Mutations in a minibinder against a Nif11 domain-containing protein from Nostocales

Target sequence: MNESLNAAQSELQVMEFLAAALQDKVLLDQLMEAMGAKDNAAIITMAVEHGYNFSQESLHQGLTKIFHLMTPIMQEQNLAVSEE

Starting binder sequence: DEEEEEEVLEEMEELVEEFVEEVEELLEEVEEEELEEKIKKLIKKSISKLDKLLRRRGMPEKIRRRYIFIFILYIIVVLFLRMISR

Computed backbone of the complex, before any changes:
């Protein structure tokens, strides 16, 4: 048993799980709730149940990258929604 | 409502498919140096389409923000996977 998950492979698993969740309404609702509660353990449990394997470090790094990209977009949308 | 939510999610998936098609066109037509700017404009255009759709359904601001959040998450994940896949 040679399990060699490097950071890039583990982060890819994070993104593939997120893509799968976005196509599954029940899973998406559970994921959104867990992310709002910052319950990374629940997210990892959901991922393992669906066949994805990644570390808490890779999950943190992946979400950090996503939210870094989302923040300026969300700030711009908040302003645009308010003006309308 | 569960039925209205399903309809919105279906319309959102259509917008994601449109976004992906437009990104594919940009990748063929646009130099790497201009790509980031054009993709940012495409994202804004796609979000505007979603917001108009949600407003036509009479959705309040809180609900629109939730769907826009989901949509932005969706397109970021798709962009990430496209950049690492062939």
């Amino acid at each position: 048993m040679n399990e060699s998950l490097n950071a890039a492979q583990s982060e890819l698993q994070v993104m593939e799980f997120l893509a799968a969740a976005l196509q599954d309404k029940v899973l998406l609702d559970q994921l959104m709730e867990a992310m709002g509660a910052k319950d990374n353990a629940a997210i990892i449990t959901m991922a393992v149940e669906h066949g994805y394997n990644f570390s808490q470090e890779s999950l943190h790094q992946g979400l950090t990258k996503i939210f870094h990209l989302m923040t300026p977009i969300m700030q711009e949308q908040n302003l645009a929604v308010s003006e309308e | 409502d569960e039925e209205e939510e399903e309809e919105v999610l279906e319309e959102m998936e259509e917008l994601v498919e449109e976004f992906v098609e437009e990104v594919e066109e940009l990748l063929e037509e646009v130099e790497e140096e201009e790509l980031e700017e054009k993709i940012k404009k495409l994202i804004k255009k796609s979000i505007s389409k979603l917001d108009k759709l949600l407003r036509r359904r009479g959705m309040p601001e809180k609900i629109r923000r939730r769907y826009i959040f989901i949509f932005i998450l969706y397109i970021i994940v798709v962009l990430f996977l496209r950049m690492i896949s062939r």

All structures and binding outcomes here are computational predictions, and none was measured.

The first mutant of the starting binder, Ile70Leu with Leu73Val and Tyr74Arg, had a strongly negative predicted effect. Ile70 had rested against the target's Leu28 and Met32, Leu73 against Leu22, Ile66 and Met70, and Tyr74 against Leu22. A shorter side chain and a new charge may have suited this nonpolar surface poorly, but no reliable complex was modelled. The starting design remained the incumbent.

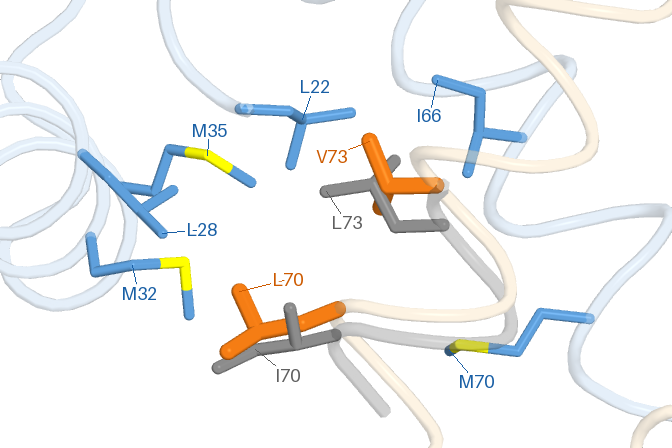
Leu73Val and Ile70Leu near target Leu22, Met32 and Met70, with old side chains gray, new ones orange and target residues blue. Here and below, any dashes link polar atoms that lie close in one sampled model; a bond that most other predictions lack is treated as absent in the text.

For Asp51Tyr, Arg55His and Val77Leu, the predicted effect was sharply negative, with no dependable binding mode. Of the three, only Val77 had made steady contact, with the target's Leu18, Ala19 and Leu22. Leucine may have been too long for that space.

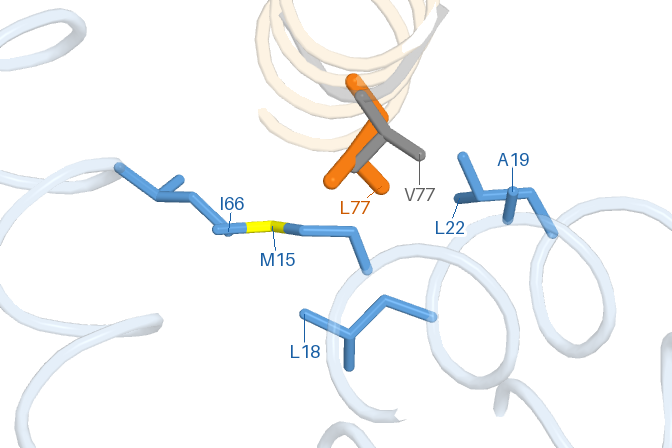
Val77Leu beside target Leu18, Ala19 and Leu22.

Combining Arg65Ile, Leu73Ile and Ile76Asp gave a large negative predicted effect. The binder shifted: Ile65 reached target Met74, and Ile73 kept Leu22 but exchanged Ile66 and Met70 for Leu18. Position 76 traded packing on target Ile66 and Leu69 for a salt bridge to Lys65, which apparently could not repay the lost hydrophobic contact.

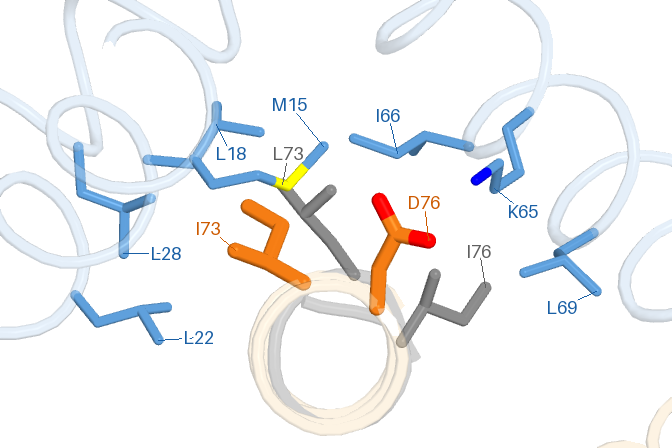
Leu73Ile and Ile76Asp among target Leu22, Lys65, Ile66 and Leu69.

Ile47Trp, Arg66Val and Val77Leu were together strongly negative in the prediction, which found no convincing placement. Ile47 had leaned on target Gln77, and Arg66 had formed a salt bridge with Asp29, which valine cannot do. The recurrence of Val77Leu cast suspicion on it without isolating it.

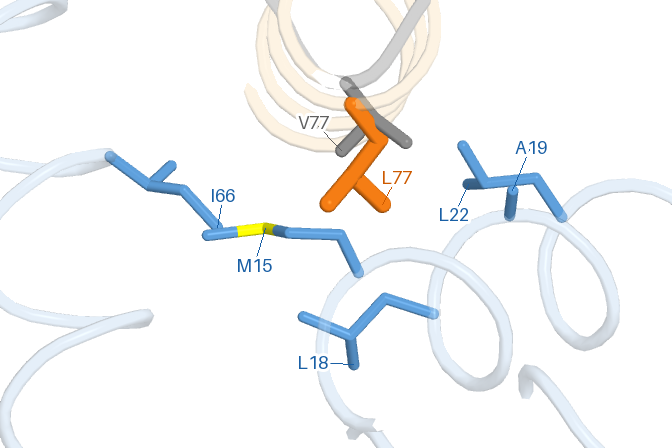
Val77Leu with target Met15, Leu18, Ala19 and Leu22.

The predicted effect of Arg55Gly, Arg65Lys and Val77Ala was heavily negative, leaving the binder's position uncertain. Neither arginine had steadily touched the target. Alanine may have underfilled the space by target Leu18, Ala19 and Leu22, while glycine may have weakened the binder's second helix.

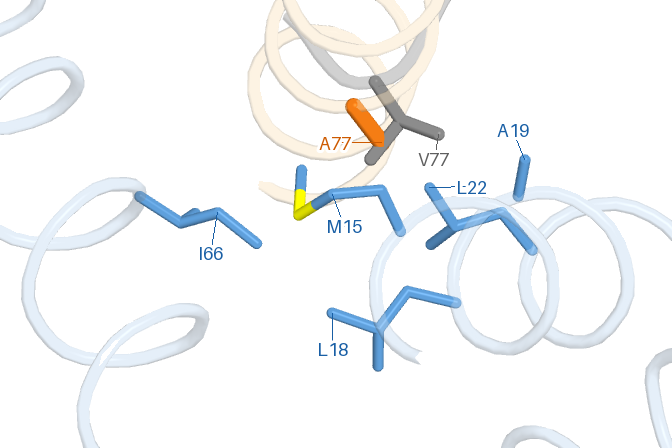
Val77Ala facing target Leu18, Ala19 and Leu22.

With Arg66Leu, Tyr74Phe and Leu81His came a large negative predicted effect and no trustworthy complex. The mutations removed the charge paired with target Asp29, stripped a hydroxyl from the ring on Leu22, and put a more polar residue where Leu81 had met Met15 and Glu16. Their separate costs were unknown.

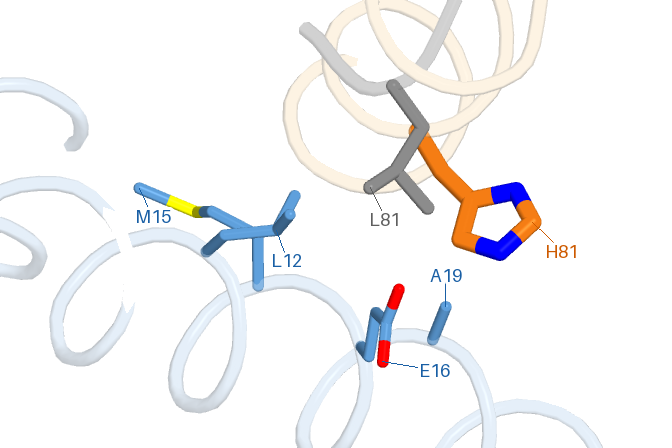
Leu81His next to target Met15 and Glu16.

Phe69Ser, Ile72Leu and Ile84Val had a negative predicted effect. Leu72 kept the same target partners, Met70, Ile73 and Met74, and position 84 still only brushed Leu12. Phe69, however, had covered the target's Met32, Phe67, Met70 and Met74, whereas serine merely grazed the last two. Losing the ring was the likeliest cause.

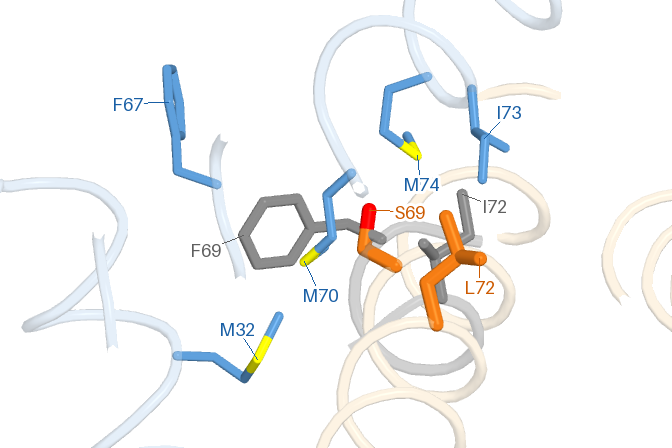
Phe69Ser and Ile72Leu against target Met32, Phe67, Met70 and Met74.

The predicted effect of Leu73Phe was positive. Phenylalanine retained leucine's contacts with target Leu22, Ile66 and Met70 and added Leu18, Met35, Leu63 and Phe67, suggesting that it filled a hydrophobic pocket that leucine had only partly occupied. Nearby, binder Tyr74 gained a hydrogen bond to target Gln23, and Phe80 gained packing on Lys65 and Ile66. This mutant became the incumbent.

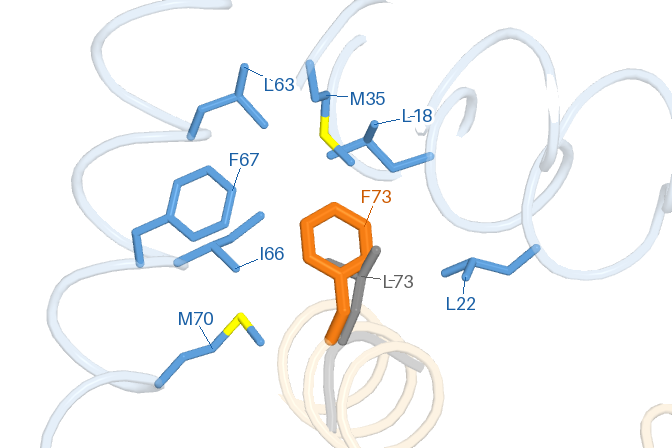
Leu73Phe among target Leu18, Leu22, Met35, Leu63 and Phe67.

Arg65Ser was essentially neutral in the prediction. Arginine had skimmed target Asn78, and serine skimmed Leu79, so little contact was at stake. The mutation was not kept.

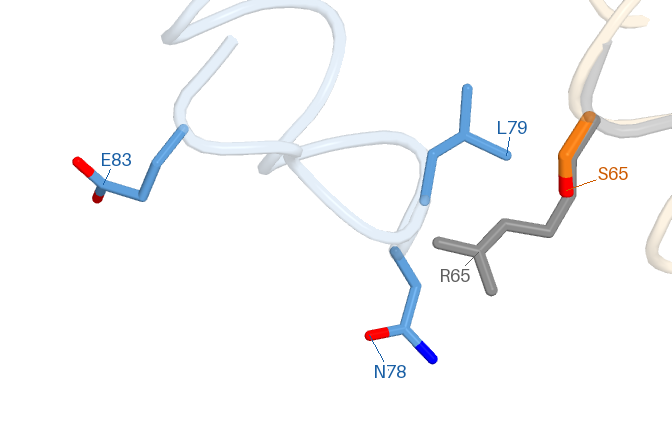
Arg65Ser near target Asn78 and Leu79.

Glu61Lys, Tyr74Trp and Phe80Met together produced a positive predicted effect. Position 61 had no steady target contact before or after. Trp74 stayed on target Leu22 and packed against Gln23 in place of the hydrogen bond, while Met80 kept phenylalanine's partners, Met15, Lys65, Ile66 and Leu69. A broader ring or a more flexible chain may have fitted better, but the contacts did not settle why. All three passed into the new incumbent.

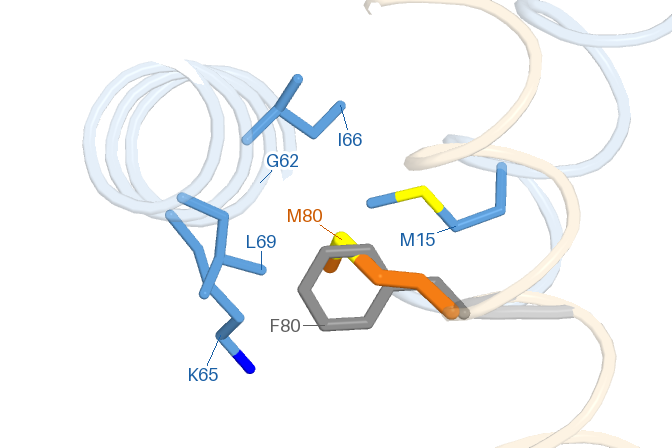
Phe80Met alongside target Met15, Lys65, Ile66 and Leu69.

For Arg65Lys, Phe69Gln and Ile84Phe, the predicted effect was strongly negative. Position 65 remained marginal, and position 84 kept target Leu12 while swapping Glu11 for Met15. Gln69 held Met74 but lost Met32 and Met70. As with serine, a polar side chain seemed a poor replacement for a ring among methionines.

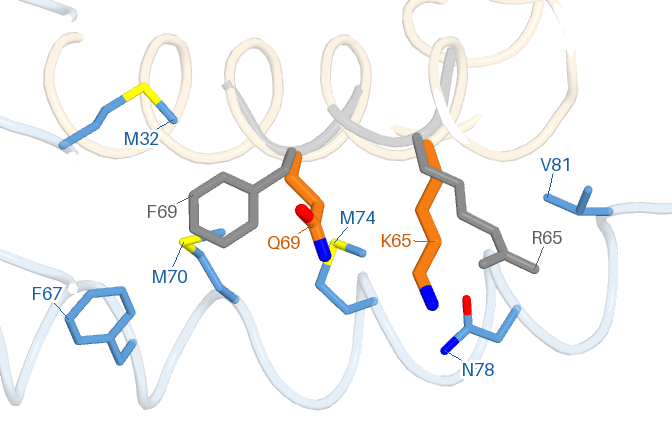
Phe69Gln and Arg65Lys with target Met32, Met70, Met74 and Asn78.

A large negative predicted effect followed Arg55Lys, Phe69Asn and Ile70Ala. Asn69 scarcely reached target Met70 and Met74, and Ala70 lost isoleucine's hold on Leu28 and Met32. Lys55 gained a salt bridge to the target's terminal Glu84, probably too little to offset uncovering so much nonpolar surface.

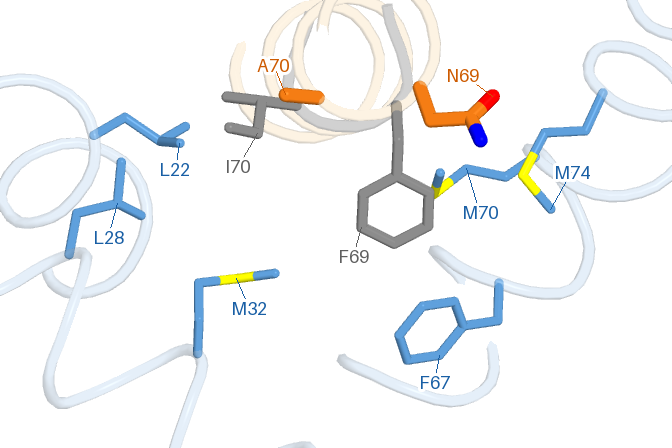
Phe69Asn and Ile70Ala opposite target Leu28, Met32, Met70 and Met74.

Ile76Pro alone was severely negative in the prediction, and no credible complex emerged. Isoleucine had packed on target Ile66 and Leu69. Proline lacks a backbone amide hydrogen and probably distorted the binder's third helix, which supplied most of the interface.

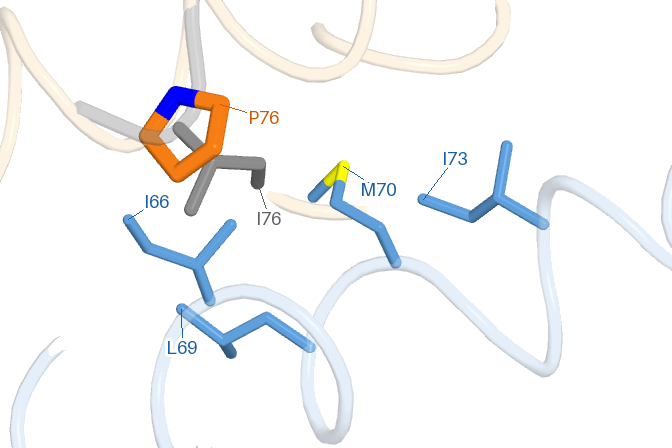
Ile76Pro beside target Ile66 and Leu69.

The predicted effect of Leu9Gln, Val77Arg and Met80Phe was strongly negative, with no well-defined docking. Leu9 had touched target Lys25 and Leu28, and Phe80 had been tolerated earlier. The likeliest trouble was arginine, a long, charged residue where valine had nestled among target Met15, Leu18, Ala19 and Leu22.

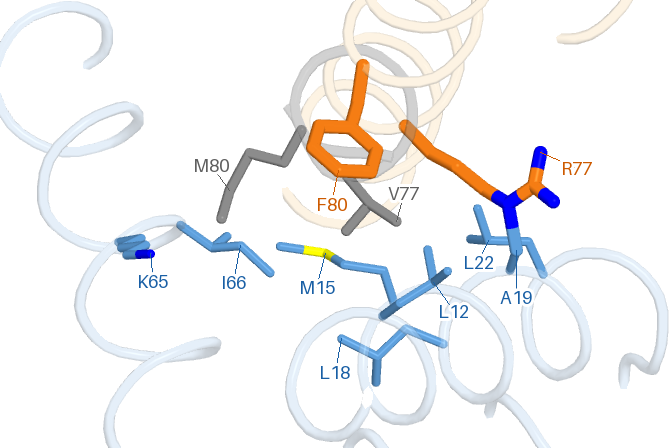
Val77Arg and Met80Phe near target Met15, Leu18, Leu22 and Ile66.

Ile76Phe, Val77Asn and Ile84Lys had a large negative predicted effect and yielded no reliable complex. They put a bulky ring where Ile76 had met target Ile66 and Leu69, an amide in valine's hydrophobic site, and a charge where Ile84 had met Glu11 and Leu12. Any could have contributed.

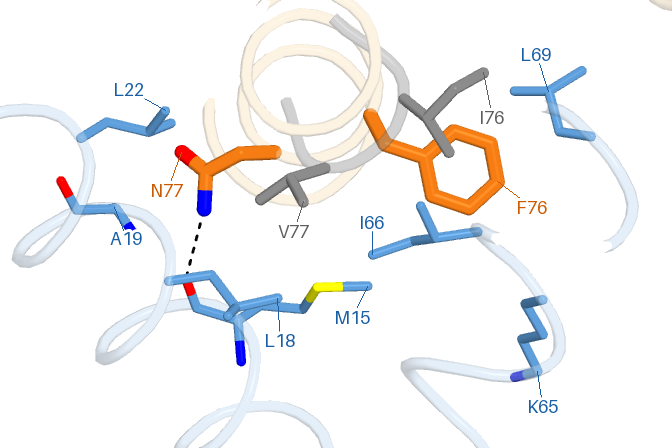
Val77Asn and Ile76Phe with target Leu18, Leu22, Ile66 and Leu69.

Arg65Asp, Phe69Trp and Met80Ile gave a positive predicted effect. Trp69 kept the target's Met32, Met70 and Met74 and added Met35 and Phe67, while Asp65 packed on Leu79. Ile80 kept Met15, Lys65 and Leu69 but released Ile66, which binder Val77 picked up. The larger ring was a plausible source of the gain, although it was never tested alone. This mutant became the incumbent.

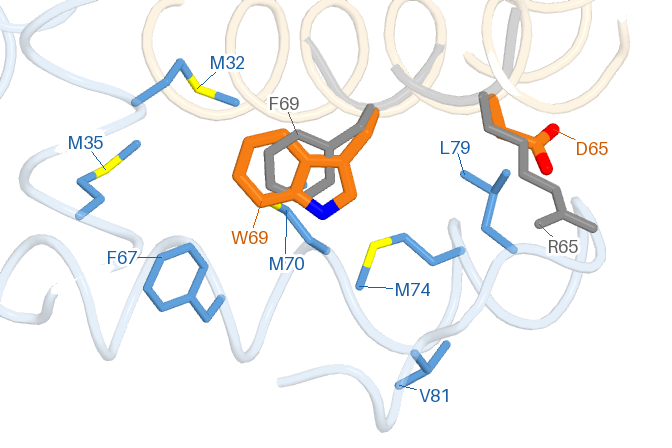
Phe69Trp and Arg65Asp against target Met32, Met35, Phe67 and Leu79.

That incumbent was the best design overall, with a confidently modelled interface and a large predicted gain over the start. It carried Glu61Lys, Arg65Asp, Phe69Trp, Leu73Phe, Tyr74Trp and Phe80Ile.

Final binder sequence: DEEEEEEVLEEMEELVEEFVEEVEELLEEVEEEELEEKIKKLIKKSISKLDKLLRRRGMPKKIRDRYIWIFIFWIIVVLILRMISR

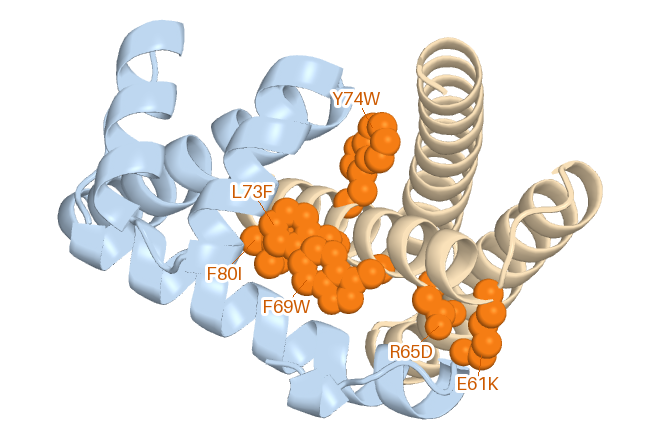
The final complex, with the target pale blue, the binder pale orange and side chains that differ from the start as orange spheres.

The predictions favored an unbroken third helix presenting a hydrophobic face to the target. They preferred large aromatics at two binder positions: phenylalanine at 73, in the pocket lined by target Leu18, Leu22, Met35, Leu63, Ile66 and Phe67, and phenylalanine or tryptophan at 69, against Met32, Met70 and Met74. Only Leu73Phe was shown to help by itself. Binder Ile76 and Val77 appeared to need their compact, branched shapes, since every mutant replacing either fared much worse, though usually with other mutations present. The favored designs also had an aromatic at 74, nonpolar residues at 70, 72, 80, 81 and 84, and peripheral salt bridges from binder Glu5 and Lys44 to target Lys25 and Glu76. Binder position 65 was more permissive. The predictions argued against polar residues at 69, smaller or beta-branched residues at 73, proline within the helix, and giving up hydrophobic packing for a salt bridge.